The target is an OmpA family protein from Thermodesulfobacterium sp. TA1.

Target sequence: MVETRLKSLKEHILIETQEISEKEKIIRIEIVELTNQPLFQSGSAELTTSAKEILKTLAQELKDVPGTISLEGHTDAVPSRRGKVGNWELSTARALSAMLELEKNGVPPEKIKEVVGYADNLPLIKDNPSDPRNRRISLVIHYQPAQQNSQIQPITTTESTP

Starting minibinder sequence: GVEATPKFKDGILYVRYRDALTGEIKEVEIDPREENKVVKYDPRPPKRILFIKDGEILAEINVKSARDALEFLEIIVAEANR

Computed backbone of the complex, before any changes:
Amino acid sequence: MVETRLKSLKEHILIETQEISEKEKIIRIEIVELTNQPLFQSGSAELTTSAKEILKTLAQELKDVPGTISLEGHTDAVPSRRGKVGNWELSTARALSAMLELEKNGVPPEKIKEVVGYADNLPLIKDNPSDPRNRRISLVIHYQPAQQNSQIQPITTTESTP
Amino acid sequence: GVEATPKFKDGILYVRYRDALTGEIKEVEIDPREENKVVKYDPRPPKRILFIKDGEILAEINVKSARDALEFLEIIVAEANR
């Protein structure tokens, strides 16, 4: 039961890593909606049970990671009743809900750098603006080892750590 | 707790708020059809919601907590869906 549930939660998660140096990297975690598997109640920042489980699992991985976390909220391109009014605020509110869930599950508030809502301006699936995966929360982790947050590695950027 | 009031008129969002720097009551007009807009929450004291267009801050609103920021944004979303 637990293993099967973890597999279904992983369908919502896409991870990309960009190396800055041997020790410093950017990790982008996309938490996407899937067809008939929403992460939020319709038109709302209220998290579904599945979204809370995903965020709880990620919080366990993230709470001890050195560096900072920024959260981004994204909608699909479907207009609200008043054009895009509310989509900026909705996407930001959704990212705030995710941030609060991470904090509830042990992510220190000090790790959060910022929370930003982009509405539909940064689609993940560009050739299908209505794709449910465009409705997502992005976690942008600037991974930086402890004690090096204020400077580059003590020796060189190409040298492995001890 | 957030000293800001959203209102929709003719499809335009108006936010009347107390400016964090001057203490004056100001109003910002947000046209949803304009591009290059961002809504941002900055958790570093003083905690704030920022409305930004073309890299310029249109409004900077103090909040006491992330919960208050969330509730304020939910009010805007509710007004947009009315």

All structures and binding outcomes here come from computed predictions, not from measurements.

What happens when the starting binder takes G11S in a loop and I76L, E79W and A80K in its helix?

Prediction: The variant ranks about level with the start, which remains the running best. Binder Lys80 forms a salt bridge with target Glu89, and Leu76 meets that glutamate as isoleucine did. Ser11 and Trp79 find no lasting partner, while binder Phe8 leaves target Val85, so gains and losses may cancel.

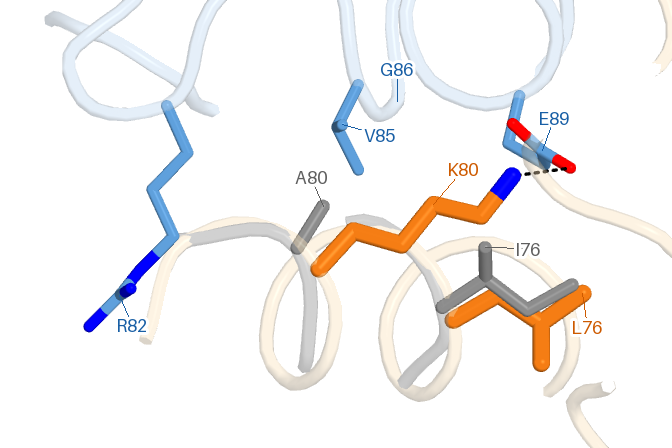
A80K and I76L near target Val85, Gly86 and Glu89, with old side chains gray, new ones orange and target residues blue. Here and below, any dashes link polar atoms that lie close in one sampled model; only those that persist from model to model count as bonds in the text.

How does the binder fare with Y41A and D42N in its fourth strand, plus A69L and L70M in the helix?

Prediction: It ranks far lower and is discarded. Binder Ala41 keeps the backbone hydrogen bond to target Val115 but loses the tyrosine's contacts with Leu96 and Met99. Binder Leu69 and Met70 both touch target Leu96, yet may not make up for the missing ring.

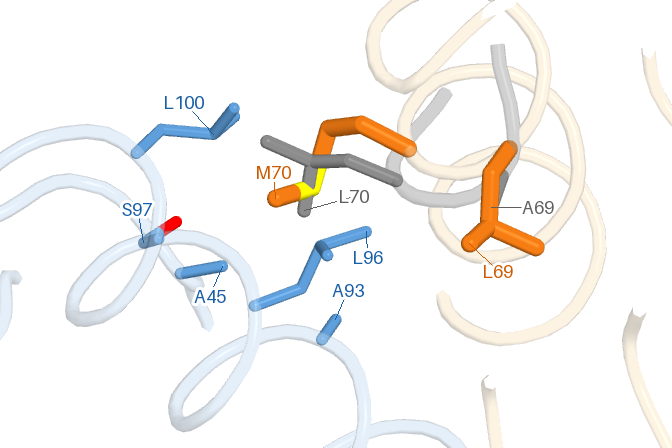
L70M and A69L near target Ala93, Leu96 and Ser97.

What about F8L and Y41E in the strands, with A66F and E79N in the helix?

Prediction: A large loss, and the start stays. The complex cannot be modelled reliably, so its contacts are unknown. Plausibly, a charge at binder position 41 suits hydrophobic target Leu96 and Met99 poorly, but any of these mutations could contribute.

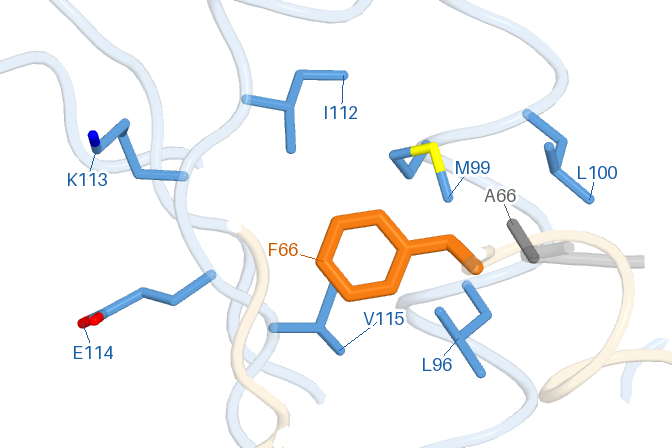
A66F near target Leu96, Met99 and Leu100.

What follows from P32Y in a loop, K40L in the fourth strand, and A66V and L70Q in the helix?

Prediction: Predicted affinity is much lower, so none is kept. Binder Leu40 gives up the lysine's salt bridge to target Glu114, and Gln70 trades hydrophobic contact with target Ala93 and Leu96 for hydrogen bonds. These losses may outweigh binder Tyr32's new hydrogen bond to target Glu89 and Val66's broader hydrophobic contact.

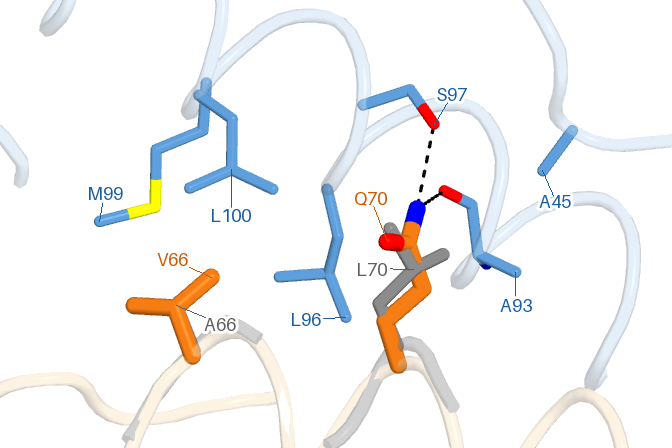
L70Q and A66V near target Ala93, Leu96, Ser97 and Leu100.

Does K37R, in the fourth strand, make a difference?

Prediction: This variant ranks higher and becomes the running best. Binder Arg37 lies against target Trp88, as lysine did, and adds a salt bridge to Glu89. Arginine's longer reach probably explains the gain, which comes although binder Ala66 loses touch with target Leu100.

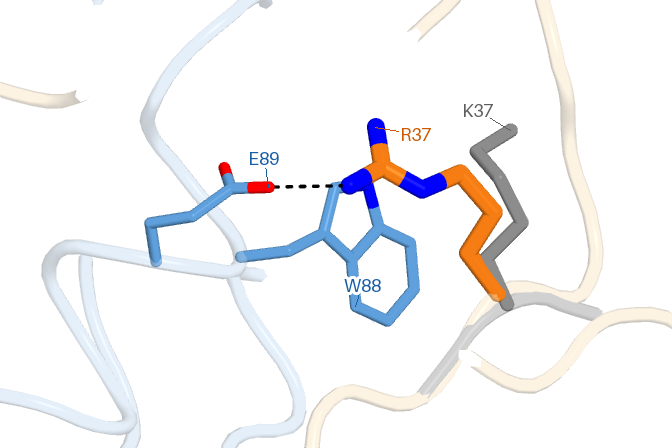
K37R beside target Trp88 and Glu89.

With Arg37 in place, what does N81Y do at the end of the helix?

Prediction: It is expected to hurt and is dropped. Binder Asn81 only grazes target Gly43, Ser80 and Arg81, whereas tyrosine hydrogen-bonds to target Asn87. Binder Phe8 also loses contact with target Arg82. The ring may disturb this region, though the contacts give no clear cause.

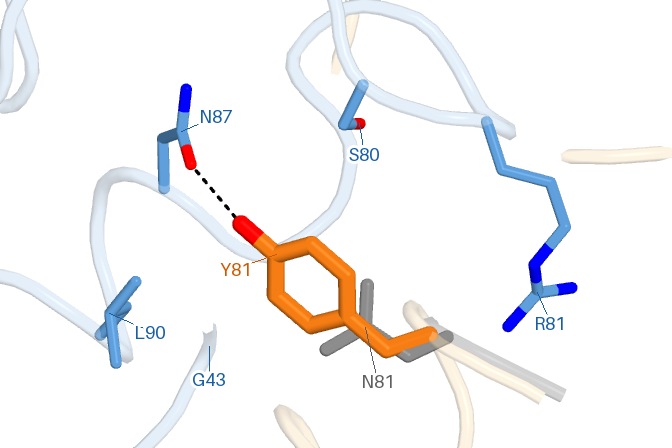
N81Y near target Gly43, Arg81 and Asn87.

How does the loop mutation E34I compare with the running best?

Prediction: It is predicted to be harmless, but is not adopted. Binder Glu34 has no consistent partner and isoleucine merely brushes target Trp88, so little seems to be at stake.

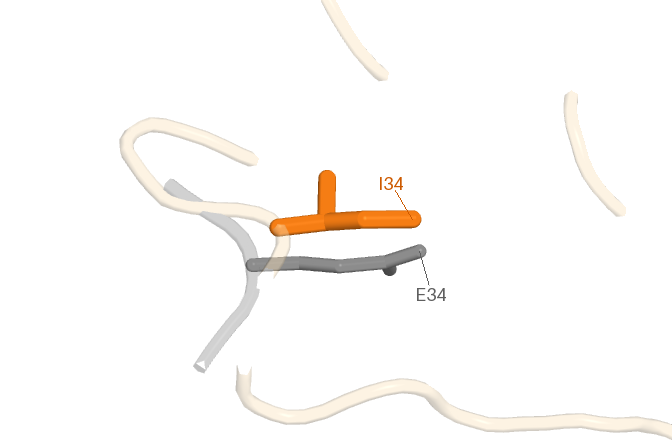
E34I, with no target residue near enough to be drawn.

What comes of P32Q and S65N in loops, F51Y in the fifth strand and R67E in the helix?

Prediction: A predicted gain, and the running best now carries these mutations along with K37R. Binder Gln32 replaces proline's contact with target Val85 by hydrogen bonds to Glu89 and the Gly86 backbone. Binder Tyr51 keeps phenylalanine's contact with target Glu89 and adds a hydrogen bond. Binder Glu67 settles against target Leu100, Asn65 stays unengaged, and Arg37 loses its salt bridge. The new hydrogen bonds are a likely benefit, but no mutation can be credited alone.

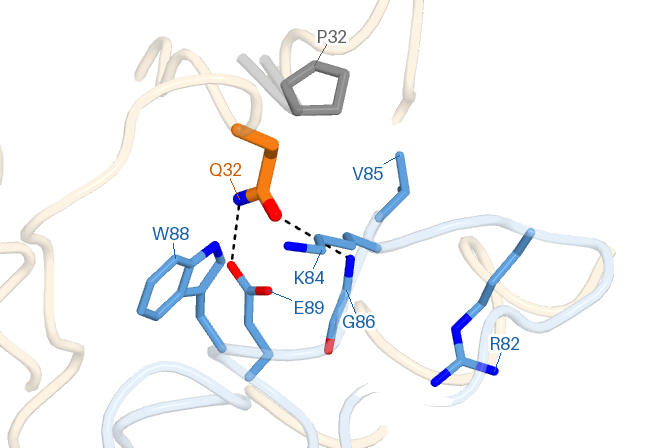
P32Q near target Val85, Gly86 and Glu89.

What is the effect of V39L in the fourth strand?

Prediction: The ranking hardly moves, and valine stays. Binder Leu39 keeps the contacts with target Trp88 and Thr92 and the backbone pairing with Gly117. It gains contact with target Glu89 but loses a hydrogen bond to Thr92, apparently an even exchange.

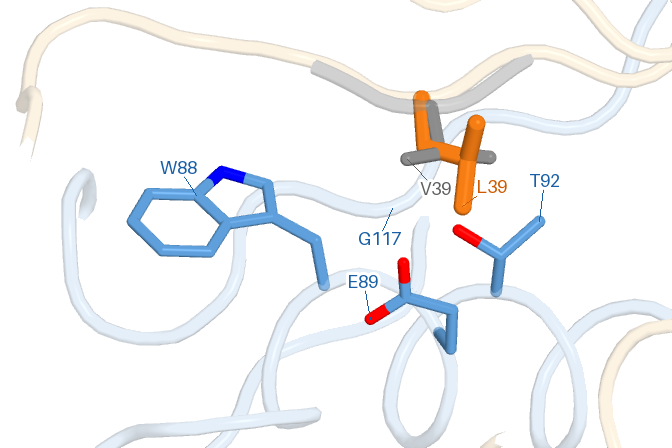
V39L among target Trp88, Glu89, Thr92 and Gly117.

What if N36G in a loop joins R37M and V39I in the strand and I76L in the helix?

Prediction: Predicted affinity is essentially unchanged, as is the running best. Binder Met37 still rests on target Trp88, Ile39 behaves as leucine did, and Leu76 stays against target Glu89. Binder Gln32 loses its bond to target Gly86, but the similar side chains seem to preserve most of the fit.

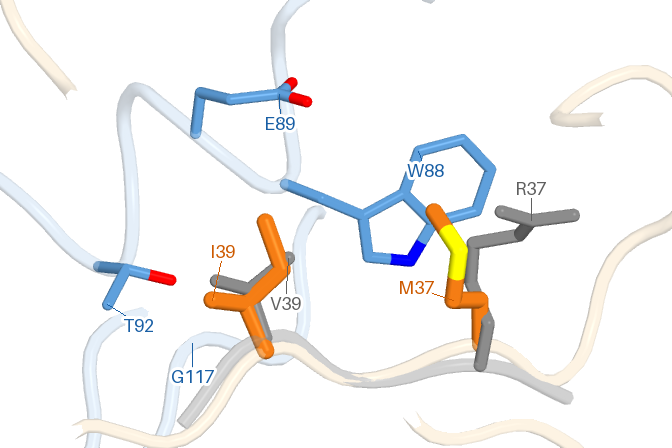
V39I and R37M near target Trp88, Glu89 and Thr92.

And R37M by itself?

Prediction: It ranks about the same, so arginine stays. Either side chain lies against target Trp88. With binder Arg37's salt bridge already absent from the running best, its charge appears dispensable.

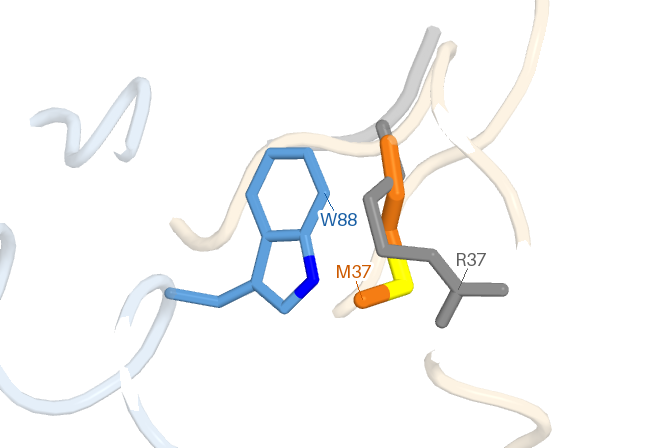
R37M beside target Trp88.

How do the loop mutations E34W and E35Q fare with I76R and A80F in the helix?

Prediction: Together they are expected to hurt badly and are rejected. Binder Trp34 and Gln35 lose only faint contacts. Binder Arg76 touches target Glu89 without forming a salt bridge, and Phe80 spreads over target Val85 and Gly86. Crowding is possible, but the contacts do not explain so large a loss.

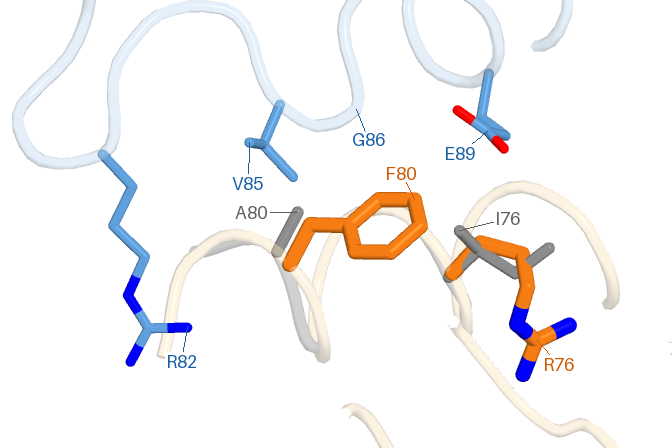
A80F and I76R near target Val85, Gly86 and Glu89.

Where do F8T and R37H in the strands, with L73I and E74H in the helix, leave the binder?

Prediction: Far below the running best, which stands. Binder Thr8 loses phenylalanine's contact with target Val85. Binder Ile73 keeps leucine's partners, target Glu89, Thr92 and Ala93, and both histidines keep their predecessors' partners too. However, binder Gln32, Val38 and Val77 each lose a contact. The missing ring or a beta-branched residue in the helix may unsettle the fit.

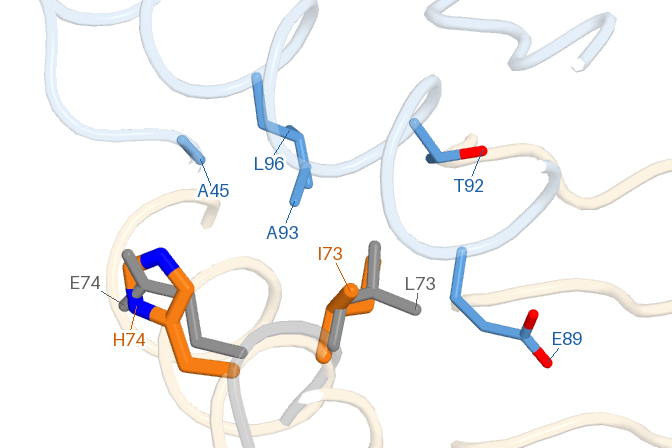
L73I and E74H near target Ala45, Glu89, Thr92 and Ala93.

What results from E3D and F8Y in the first strand, combined with V39I and I76L?

Prediction: Neither a clear gain nor a loss, so nothing carries forward. Binder Tyr8 keeps a ring against target Val85 and also reaches target Arg82, while Asp3 stays unengaged. Binder Ile39 and Leu76 repeat their earlier contacts, suggesting room for conservative changes.

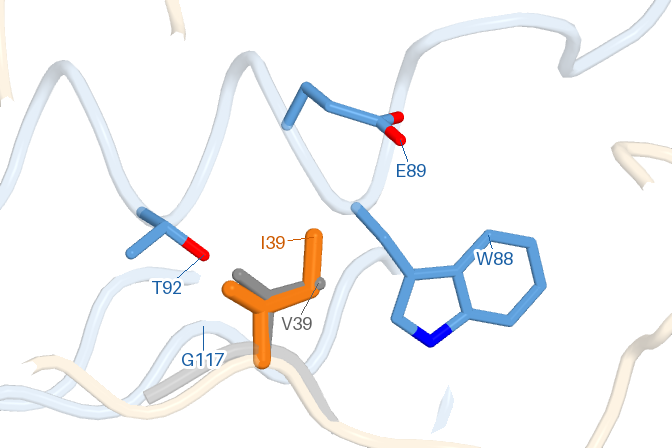
V39I among target Trp88, Glu89, Thr92 and Gly117.

What does R37H do alone?

Prediction: It is predicted to be harmless, and the running best is unchanged. Binder His37 keeps the contact with target Trp88 and adds a hydrogen bond from its backbone. The earlier large loss involving R37H therefore probably depends on the accompanying mutations.

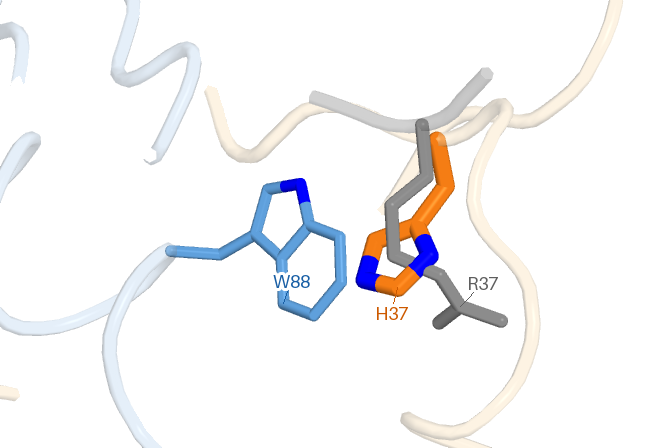
R37H beside target Trp88.

The best design overall carries P32Q, K37R, F51Y, S65N and R67E. It ranks far higher than the start, and its interface is predicted with confidence.

Final sequence: GVEATPKFKDGILYVRYRDALTGEIKEVEIDQREENRVVKYDPRPPKRILYIKDGEILAEINVKNAEDALEFLEIIVAEANR

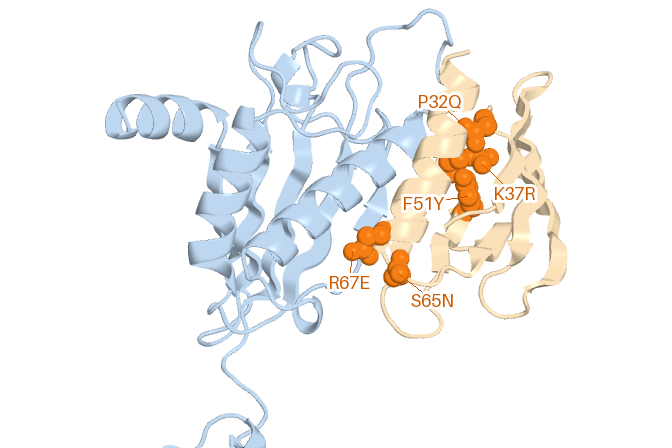
The final complex, with the target pale blue, the binder pale orange and side chains that differ from the start as orange spheres.

The predictions favor a binder strand that pairs with target Val115 and Gly117, with valine, leucine or isoleucine at position 39, Lys40 facing target Glu114, and Tyr41 covering target Leu96. Alongside it, binder Leu70, Leu73 and Val77 supply hydrophobic contact with the target helix spanning Glu89 to Leu96. Target Glu89 appears to welcome hydrogen-bond donors such as binder Gln32 and Tyr51, and target Val85 a ring at binder position 8. Once Gln32 and Tyr51 are present, arginine, methionine and histidine at binder position 37 serve about equally against target Trp88.

The predictions argue against tyrosine at binder position 81. They also suggest avoiding replacement of binder Lys40, Tyr41, Leu70 or Leu73, loss of the ring at position 8, and the pairing of Arg76 with Phe80, although those large losses all come from combined mutations.